# Refining an antibody against a YlxR family protein

The target was a small YlxR family protein from Erysipelotrichia, though the sequence may be only one domain of it. Its binding site combined a short strand, the face of a neighboring helix and a loop bearing polar and charged side chains.

Target sequence: MAKLIYRQCVLTRQKQLRNTMFRIVRTPTREVKVDLTYSEKGRGCYLLKDKDVINKAQKKGLLERNLKVSDCQTIYDALLALLE

Starting antibody Fv: VH: QVQLLESGGKLVKPGGSLRLSCAASGFTFGDYIMIWIRQAPGKGLEWISYISYEGDEKIYADSLMGRFTISRDNAKNSLYLQMNSLRTEDTAVYYCARLDPMKIAGVTVTESIGHWGQGTLVTVSS VL: DIVMTQSPLSLPVTPGEPASISCRSSQSTLEGNAVKSIEWYLQKPGQSPQLLIYLGKYRLSGVPDRFSGSGSGTDFTLKISRVEAEDAGVYYCMQFEGPTRTFGGGTKVEIK

A model of the two together, with the target as the first chain:
């Protein structure tokens, strides 16, 4: 039985399979973290697991905008490290 | 020091029921996702169940066919597994385990099974 | 559902020699762009399992640097550069997908 869940990537604005994307979440205690299991509570958004997508999102400040936080540099660094 | 101590494993007949407990100490229990993993004698590891921080999300391996229920009581630092309609293939050591956050660049990026209890043996046999 | 296939099932090793354990996932993912979701666990005789490697290659604090994890696509490897007696036990790979976790069948490392 297929377990297919689709979410919109904040850069491409296309719905993609959830497991092809990172979820980044701001928890209720305002920690910003990567949510690989898609189970974390909080305000979240999605980015494709793709170096170009992540670099463009960083340049545009998309995580900061979507999560309403001032700086996500360590988050972008962690996402890029996860792809290597 | 994180400690997880399972109890309740014993011999039961097929079709019977059994409740396992896991007592947690040395950490803030409600801050962690908890899981059950089992290992049949001489066999490999099998993840069987997952429960979120507050117990509002519970997930089970399909192989359990709805026969088991995971629960937690954060006020008592305790994790539970209610096992019903037991079968001989449920014979195993049952481990309570905690998912630990793992970090890259100071950011939590995954949760891994970093702490395991000693296990409790459940034997299902006529 | 993911199926994780380990080889070999049993691996006798002379102390001081290298060991290599393979793990293959049935899951087809975007090669080269996928997040490594592989972890390695060791169960020493008479003990509960313990985490060694997460995200395919990161050693947990306290794990000796003779352990290294690698791989891509669906093929993953754990290497022990110089096996010591304390390394005996059963090694399991594990892949997570969301909240679910699937272990390989195990590789028993025996010291000869």
């Amino acid at each position: 039985m297929a377990k297919l869940i689709y979410r919109q990537c904040v850069l491409t604005r296309q719905k993609q399979l959830r497991n092809t994307m990172f979820r980044i979440v701001r928890t209720p205690t305002r920690e910003v973290k990567v949510d690989l299991t898609y189970s974390e509570k909080g305000r979240g958004c999605y980015l494709l697991k793709d170096k170009d997508v992540i670099n463009k999102a960083q340049k545009k400040g998309l995580l900061e905008r979507n999560l309403k936080v001032s700086d996500c540099q360590t988050i972008y660094d962690a996402l890029l490290a996860l792809l290597e | 020091q994180v400690q997880l101590l399972e109890s309740g494993g014993k011999l039961v007949k097929p079709g019977g029921s059994l409740r396992l407990s896991c007592a947690a100490s040395g950490f803030t229990f409600g801050d962690y996702i908890m899981i059950w993993i089992r290992q049949a004698p001489g066999k490999g590891l099998e993840w069987i169940s997952y429960i979120s921080y507050e117990g509002d999300e519970k997930i089970y391996a399909d192989s359990l066919m709805g026969r088991f229920t995971i629960s937690r009581d954060n006020a008592k630092n305790s994790l539970y597994l209610q096992m019903n309609s037991l079968r001989t293939e449920d014979t195993a050591v049952y481990y309570c385990a905690r998912l630990d956050p793992m970090k890259i660049a100071g950011v939590t990026v995954t949760e891994s099974i970093g702490h395991w209890g000693q296990g409790t043996l459940v034997t299902v046999s006529s | 559902d993911i199926v994780m296939t380990q080889s070999p099932l049993s691996l006798p090793v002379t102390p001081g020699e290298p060991a290599s354990i393979s793990c293959r996932s049935s899951q087809s993912t975007l090669e080269g762009n996928a997040v490594k979701s592989i972890e390695w666990y060791l169960q020493k005789p008479g003990q509960s399992p313990q985490l060694l490697i997460y995200l395919g290659k990161y050693r947990l604090s306290g794990v000796p640097d003779r352990f290294s994890g690698s791989g891509s696509g669906t093929d993953f490897t754990l290497k022990i550069s110089r096996v010591e007696a304390e390394d005996a036990g059963v090694y399991y790979c594990m892949q997570f997908e969301g909240p679910t976790r699937t272990f390989g069948g195990g590789t028993k490392v025996e010291i000869k």

All structures and binding effects described here were predicted by a model, and experiments might show something different. Residues are numbered sequentially along each chain, not by an antibody scheme.

At the start, heavy-chain CDR-H3 laid Ile104, Val107 and Val109 against the target's strand and helix, while CDR-H2 met the target's loop at Ser39, Glu40 and Lys41. Each candidate was made from, and compared with, the best design so far, called the template.

## Candidate 1

The heavy chain received arginine in place of Ile33, aspartate in place of Glu54 and asparagine in place of Ile104, and the light chain tyrosine in place of Leu55. Ile33 and Glu54 had grazed target Ser39 and Lys41, respectively. Ile104 had rested on target Ala78 and Leu82, and Leu55 also on Leu82.

Predicted affinity fell sharply. The complex could not be modelled reliably. Polar asparagine on a hydrophobic patch was a plausible cause, but the four mutations could not be separated.

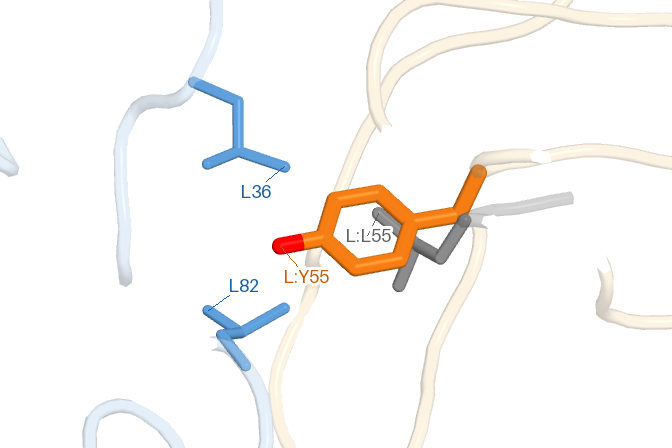
Tyrosine (orange) in place of light-chain Leu55 (gray), with target Leu36 and Leu82 in blue. Here and below, any dashes link polar atoms that lie close in one sampled model; a bond that most other predictions lack is treated as absent in the text.

## Candidate 2

This candidate carried isoleucine in place of heavy-chain Val109, which had sat against target Val34 and Leu82. It was far inferior by the score.

Isoleucine kept both contacts and reached target Leu36, but the antibody shifted. Although new contacts formed elsewhere, heavy-chain Thr108 lost its backbone hydrogen bond to target Val34, and heavy-chain Tyr53 its bond to target Glu40. One extra carbon was apparently enough to pry CDR-H3 away from the strand.

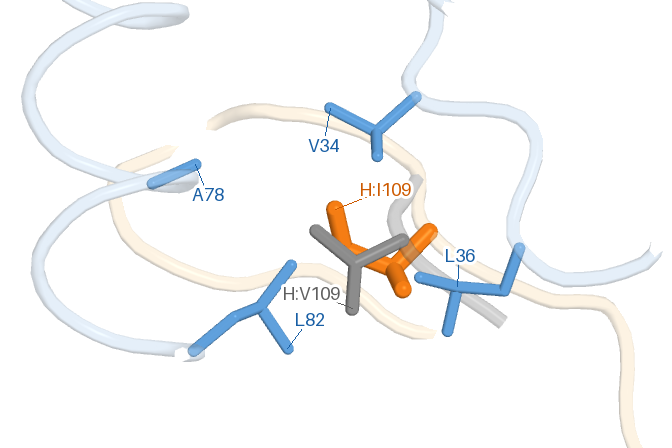
Isoleucine in place of heavy-chain Val109, with target Val34, Leu36, Ala78 and Leu82.

## Candidate 3

Next came leucine in place of heavy-chain Val109, the same neighbor of target Val34 and Leu82. The mutation was expected to reduce affinity greatly.

No dependable binding arrangement emerged. With both larger side chains faring badly despite their different branching, the space seemed sized for valine.

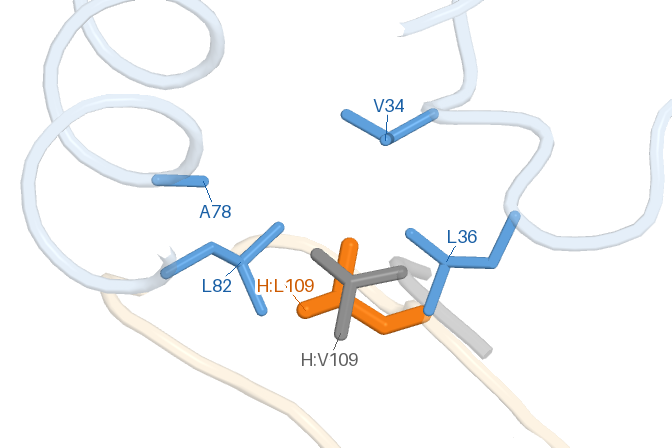
Leucine in place of heavy-chain Val109, with target Val34, Leu36, Ala78 and Leu82.

## Candidate 4

CDR-L3 took alanine in place of light-chain Pro99, which had only brushed target Thr37. Predicted affinity rose, and this became the template.

Alanine made no consistent contact, while heavy-chain Tyr53 let go of target Glu40 and light-chain Leu55 left target Leu82. The contacts did not explain the gain, though removing proline's ring may have let the loop relax.

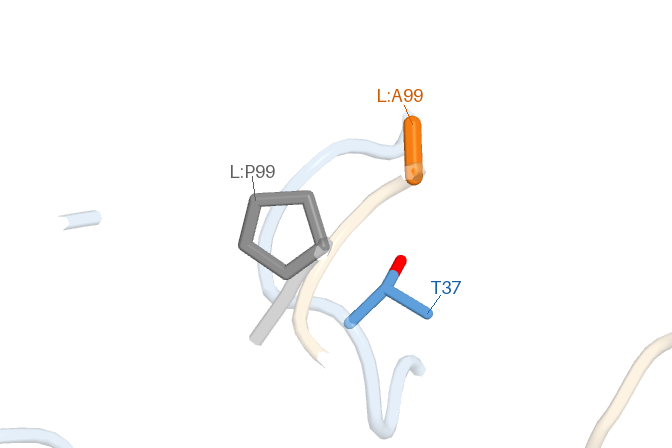
Alanine in place of light-chain Pro99, with target Thr37.

## Candidate 5

The heavy chain received methionine in place of Val107 and alanine in place of Thr108. Val107 had nestled among target Lys33, Thr74, Ile75 and Ala78. Thr108 had hydrogen-bonded to target Glu31, leaned on Lys33 and paired its backbone with that of Val34.

Predicted affinity fell steeply, and the antibody could no longer be placed with confidence. Methionine may have been too long, and alanine lacked threonine's hydroxyl. Both mutations also removed beta-branched side chains, which favor an extended backbone.

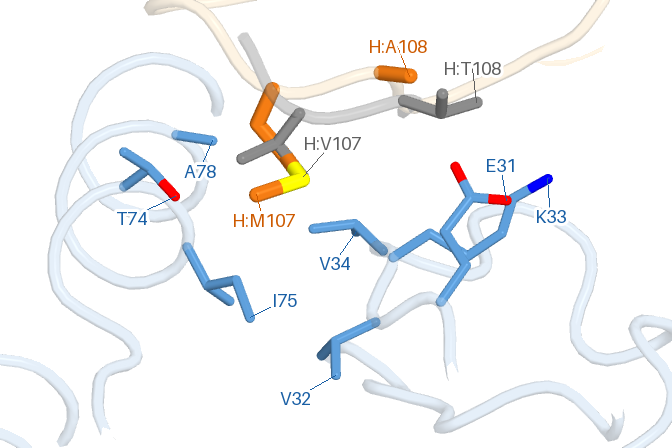
Methionine in place of heavy-chain Val107 and alanine in place of Thr108, with target Glu31 through Val34, Thr74, Ile75 and Ala78.

## Candidate 6

The light chain took leucine in place of Ser37 and arginine in place of Tyr58, neither of which had kept a hold on the target. The candidate was superior by the score, and both mutations were carried forward.

The leucine settled against target Leu36 and Thr37, whereas the arginine just reached target Ala81. Added hydrophobic contact was the likelier explanation, although neither mutation was tried alone.

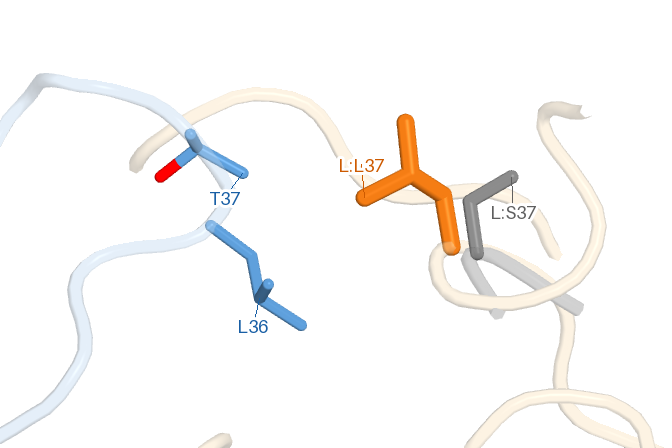
Leucine in place of light-chain Ser37, with target Leu36 and Thr37.

## Candidate 7

Here phenylalanine went in place of heavy-chain Ala105, which had skimmed target Thr74 and Asp77. Predicted affinity was essentially unchanged, so the template stayed.

The ring lay against target Asp77, a charged partner that probably offered little hydrophobic reward.

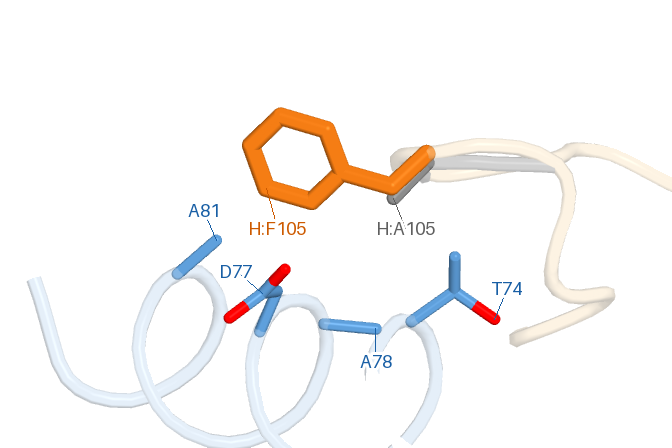
Phenylalanine in place of heavy-chain Ala105, with target Thr74, Asp77, Ala78 and Ala81.

## Candidate 8

The heavy chain took glutamate in place of Asp56 and lysine in place of Thr108, and the light chain histidine in place of Ser28 and glutamate in place of Lys36. Asp56 had formed a salt bridge with target Lys41, and Thr108 had held the target's strand. Ser28 had grazed target Ala2, while Lys36 had lain on target Leu82 and bonded to its backbone.

The set was expected to reduce affinity severely. Heavy-chain Glu56 and light-chain His28 found no lasting partners, although light-chain Glu36 met target Leu36 and Lys49. Heavy-chain Lys108 lost threonine's hydrogen bonds and sat near target Lys33, which also lost its salt bridge to heavy-chain Glu111. Repulsion and broken polar contacts probably outweighed the gains.

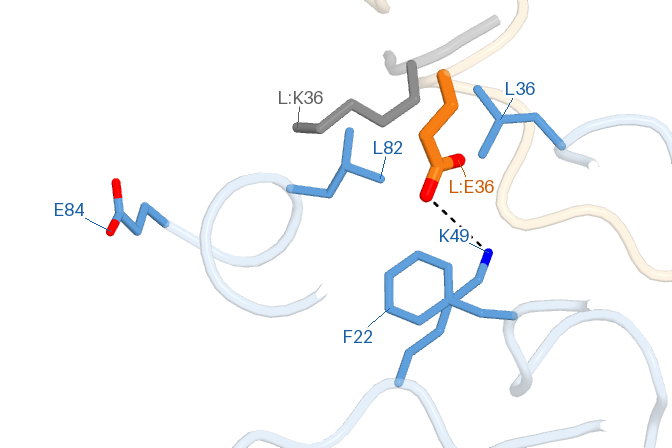
Glutamate in place of light-chain Lys36, with target Phe22, Leu36, Lys49, Leu82 and Glu84.

## Candidate 9

The heavy chain received isoleucine in place of Met102, phenylalanine in place of Ala105 and arginine in place of Glu111, alongside glutamate in place of light-chain Lys36. Met102 had lacked a regular partner, Ala105 had skimmed the target's helix, and Lys36 had held target Leu82. Glu111 had bridged to target Lys33 while lying near the like-charged Glu40.

Predicted affinity rose, and all four mutations entered the template. The arginine reversed the charge arrangement, pairing with target Glu40 while sitting near Lys33. The phenylalanine lay on target Asp77, and the isoleucine and glutamate made no persistent contact. Meanwhile, light-chain Val35 gained target Phe22 and Leu36, and light-chain Leu55 also reached Leu36. Either the new salt bridge or this repacking could have contributed.

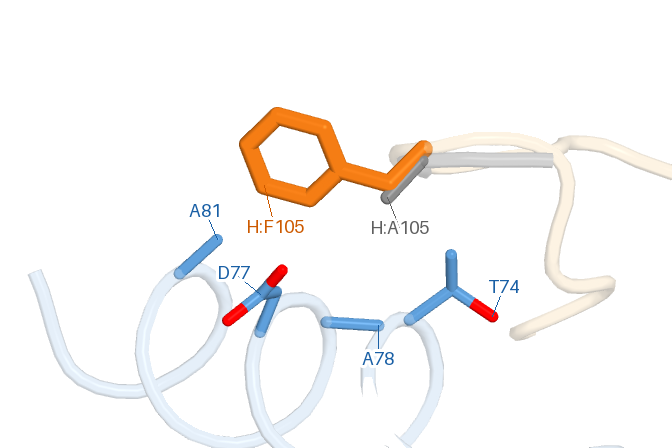
Phenylalanine in place of heavy-chain Ala105, shown with target Thr74, Asp77, Ala78 and Ala81.

## Candidate 10

The light chain took aspartate in place of Leu30, which had rested on target Asn19, and methionine in place of Ala34, which had brushed target Leu83. The result was far inferior by the score.

Neither new residue engaged the target. Light-chain Val35 and Leu55 lost their recently acquired contacts, although Leu55 returned to target Leu82 and light-chain Glu36 bridged to target Lys49. CDR-L1 seemed to have rearranged at the expense of its hydrophobic packing.

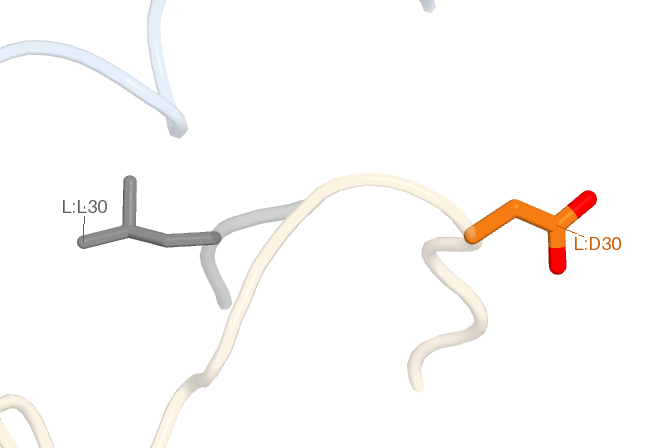
Aspartate in place of light-chain Leu30, with the old binder overlaid on the new pose and no target residue near enough to draw.

## Candidate 11

The single mutation was glutamine in place of light-chain Glu31, which had lightly touched target Asn19 and Thr20. Predicted affinity held level, and the template was kept.

Glutamine made fuller contact with target Asn19, but neither that nor the loss of charge appeared to matter much.

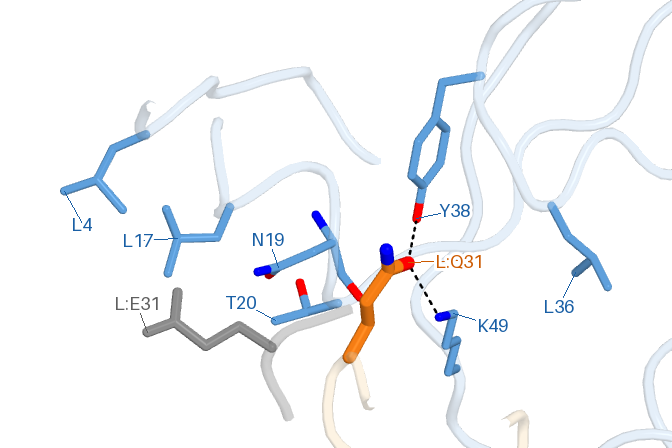
Glutamine in place of light-chain Glu31, with target residues including Asn19 and Thr20.

## Candidate 12

This candidate combined leucine in place of heavy-chain Val107 with three light-chain mutations: leucine in place of Glu31, isoleucine in place of Arg58 and valine in place of Phe96. Val107 had fitted against target Thr74, Ile75 and Ala78, and Glu31 had grazed target Asn19 and Thr20. Arg58 had by now bonded to the backbone of target Ala81, and Phe96 had covered target Thr37.

Predicted affinity fell a long way. Heavy-chain Leu107 missed target Ala78, and the adjacent Thr108 lost its bond to target Glu31. In the light chain, Leu31 met target Asn19, but Ile58 lost the backbone bond and Val96 scarcely reached target Thr37. As in candidate 5, a longer residue at position 107 may have fitted poorly, though neither candidate isolated it.

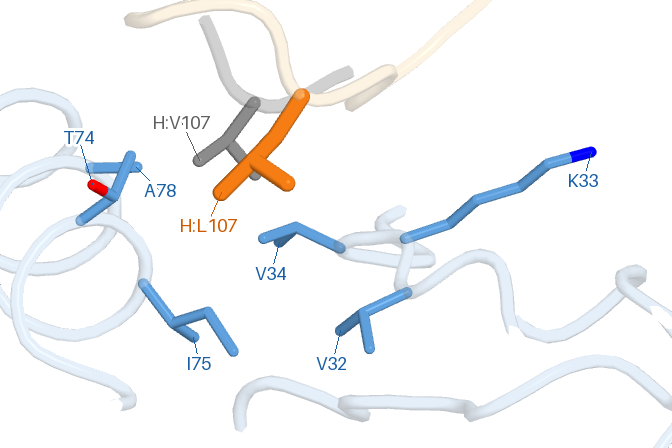
Leucine in place of heavy-chain Val107, with target Val32 through Val34, Thr74, Ile75 and Ala78.

## Candidate 13

Threonine went in place of light-chain Gly98, which had made glancing contact with target Thr37 and Ser39. The candidate was comparable by the score and was not carried forward.

Threonine leaned on target Ser39, a contact presumably too modest to count.

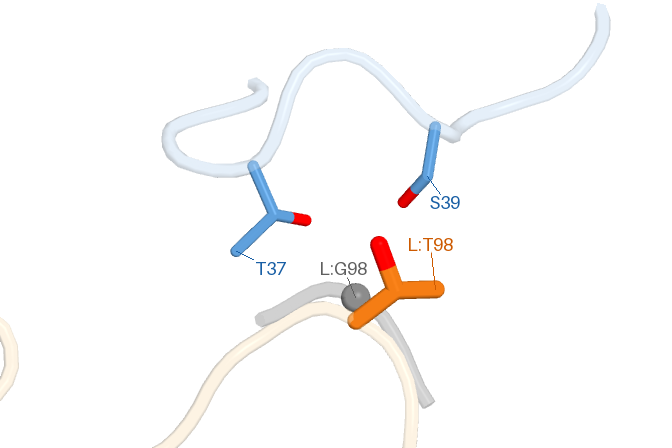
Threonine in place of light-chain Gly98, with target Thr37 and Ser39.

## Candidate 14

The heavy chain received tyrosine in place of Thr108 and isoleucine in place of Thr110. Thr108 had engaged target Glu31, Lys33 and Val34, while Thr110 had just reached target Leu36.

The pair was expected to reduce affinity. Tyrosine kept the backbone pairing and the Lys33 contact but traded the hydrogen bond with target Glu31 for one with Glu40. Isoleucine pressed against target Leu36, yet the intervening heavy-chain Val109 came off target Leu82. Bulkier neighbors may have unseated that valine.

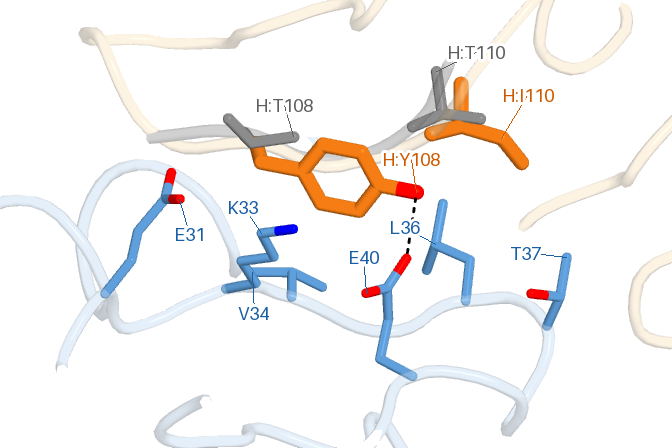
Tyrosine in place of heavy-chain Thr108 and isoleucine in place of Thr110, with target Glu31, Lys33, Val34, Leu36, Thr37 and Glu40.

## Candidate 15

The heavy chain took tyrosine in place of Asp56 and tryptophan in place of Thr110, and the light chain serine in place of Glu31 and phenylalanine in place of Val35. Asp56 had paired with target Lys41, and Val35 had lain against target Phe22 and Leu36. Thr110 had brushed target Leu36, and Glu31 target Asn19 and Thr20.

By the score, this candidate was inferior. Tryptophan covered target Leu36 and Thr37, phenylalanine added target Lys49, and serine's backbone bonded to target Asn19. However, the Lys41 salt bridge vanished and light-chain Leu37 lost target Leu36, suggesting that the new contacts came at the cost of more useful ones.

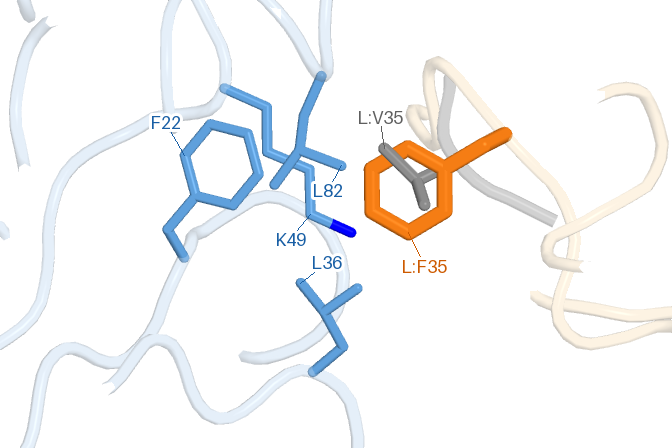
Phenylalanine in place of light-chain Val35, with target Phe22, Leu36, Lys49 and Leu82.

## Candidate 16

Histidine went in place of light-chain Gly98, the faint neighbor of target Thr37 and Ser39. Predicted affinity hardly moved, and the template stood.

Histidine found no stable partner. Taken with the threonine result, this suggested a tolerant position with little to offer.

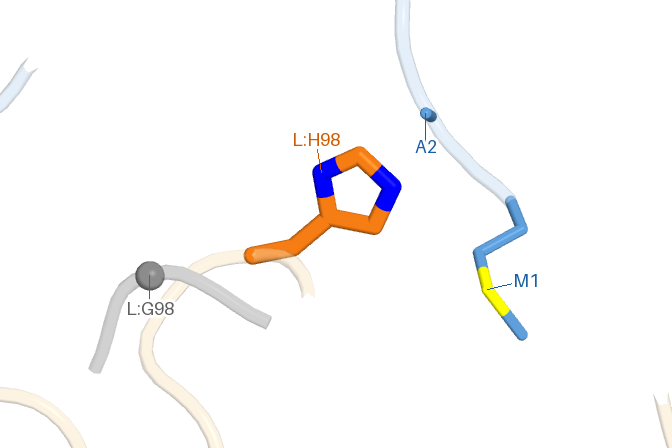
Histidine in place of light-chain Gly98, with the old binder overlaid on the new pose and target Met1 and Ala2 drawn.

## Candidate 17

This candidate had glycine in place of heavy-chain Phe105, which had lain on target Asp77, and aspartate in place of light-chain Glu97, which had grazed target Thr37. The pair was expected to leave affinity about the same and was not adopted.

Glycine only skimmed target Thr74, and aspartate touched Thr37 as lightly as before. In keeping with candidate 7, the ring at position 105 seemed dispensable.

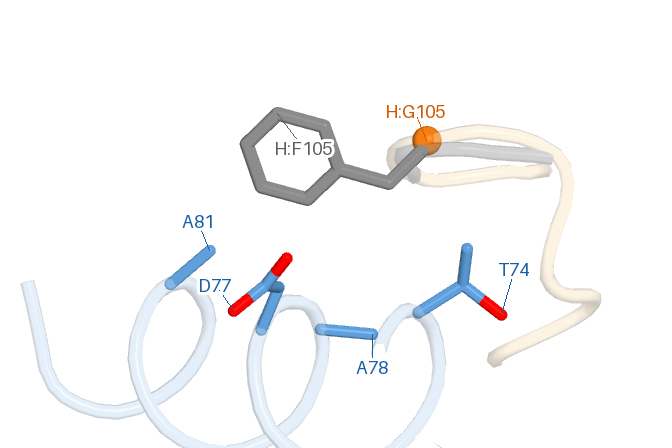
Glycine in place of heavy-chain Phe105, with target Thr74, Asp77, Ala78 and Ala81.

## The final design

Candidate 9 was the best overall, far superior to the start by the score and with a confidently predicted interface. It differed from the start at heavy-chain Ile102, Phe105 and Arg111 and light-chain Glu36, Leu37, Arg58 and Ala99.

Final sequence: VH: QVQLLESGGKLVKPGGSLRLSCAASGFTFGDYIMIWIRQAPGKGLEWISYISYEGDEKIYADSLMGRFTISRDNAKNSLYLQMNSLRTEDTAVYYCARLDPIKIFGVTVTRSIGHWGQGTLVTVSS VL: DIVMTQSPLSLPVTPGEPASISCRSSQSTLEGNAVELIEWYLQKPGQSPQLLIYLGKRRLSGVPDRFSGSGSGTDFTLKISRVEAEDAGVYYCMQFEGATRTFGGGTKVEIK

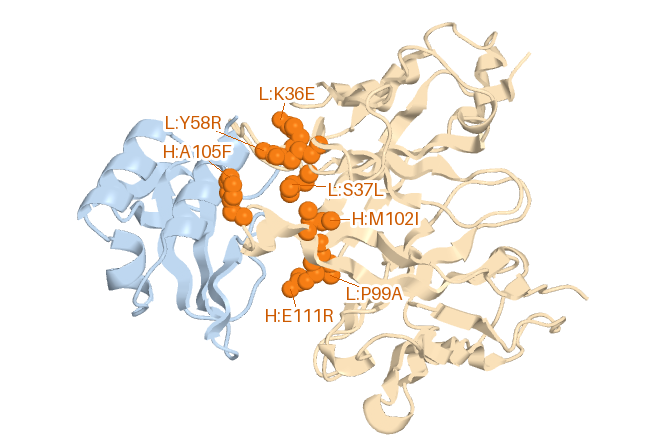
The final complex, with the target pale blue, the antibody pale orange and the side chains that differ from the start as orange spheres.

## What this target wants from a binder

The predictions favored a closely fitted heavy-chain CDR-H3, with hydrophobic Ile104 on target Ala78 and Leu82, compact valines at 107 and 109, and Thr108 hydrogen-bonded to the target's strand. Beside that core, the best design paired heavy-chain Asp56 with target Lys41 and heavy-chain Arg111 with target Glu40, although neither salt bridge was tested alone.

In the light chain, they favored alanine over proline at 99 and aliphatic side chains at 30, 35, 37 and 55, the last three gathered around target Leu36. Heavy-chain position 105 and light-chain position 98 accepted quite different residues with little effect.

The predictions argued most directly against enlarging heavy-chain Val109. With less certainty, because the mutations came in groups, they also disfavored longer residues at heavy-chain 107, bulk or positive charge at 108, bulk at 110, replacement of Asp56, and polar residues at heavy-chain 104 or light-chain 30. Extra contacts generally did not raise predicted affinity when they disturbed the CDR-H3 core or the packing around target Leu36.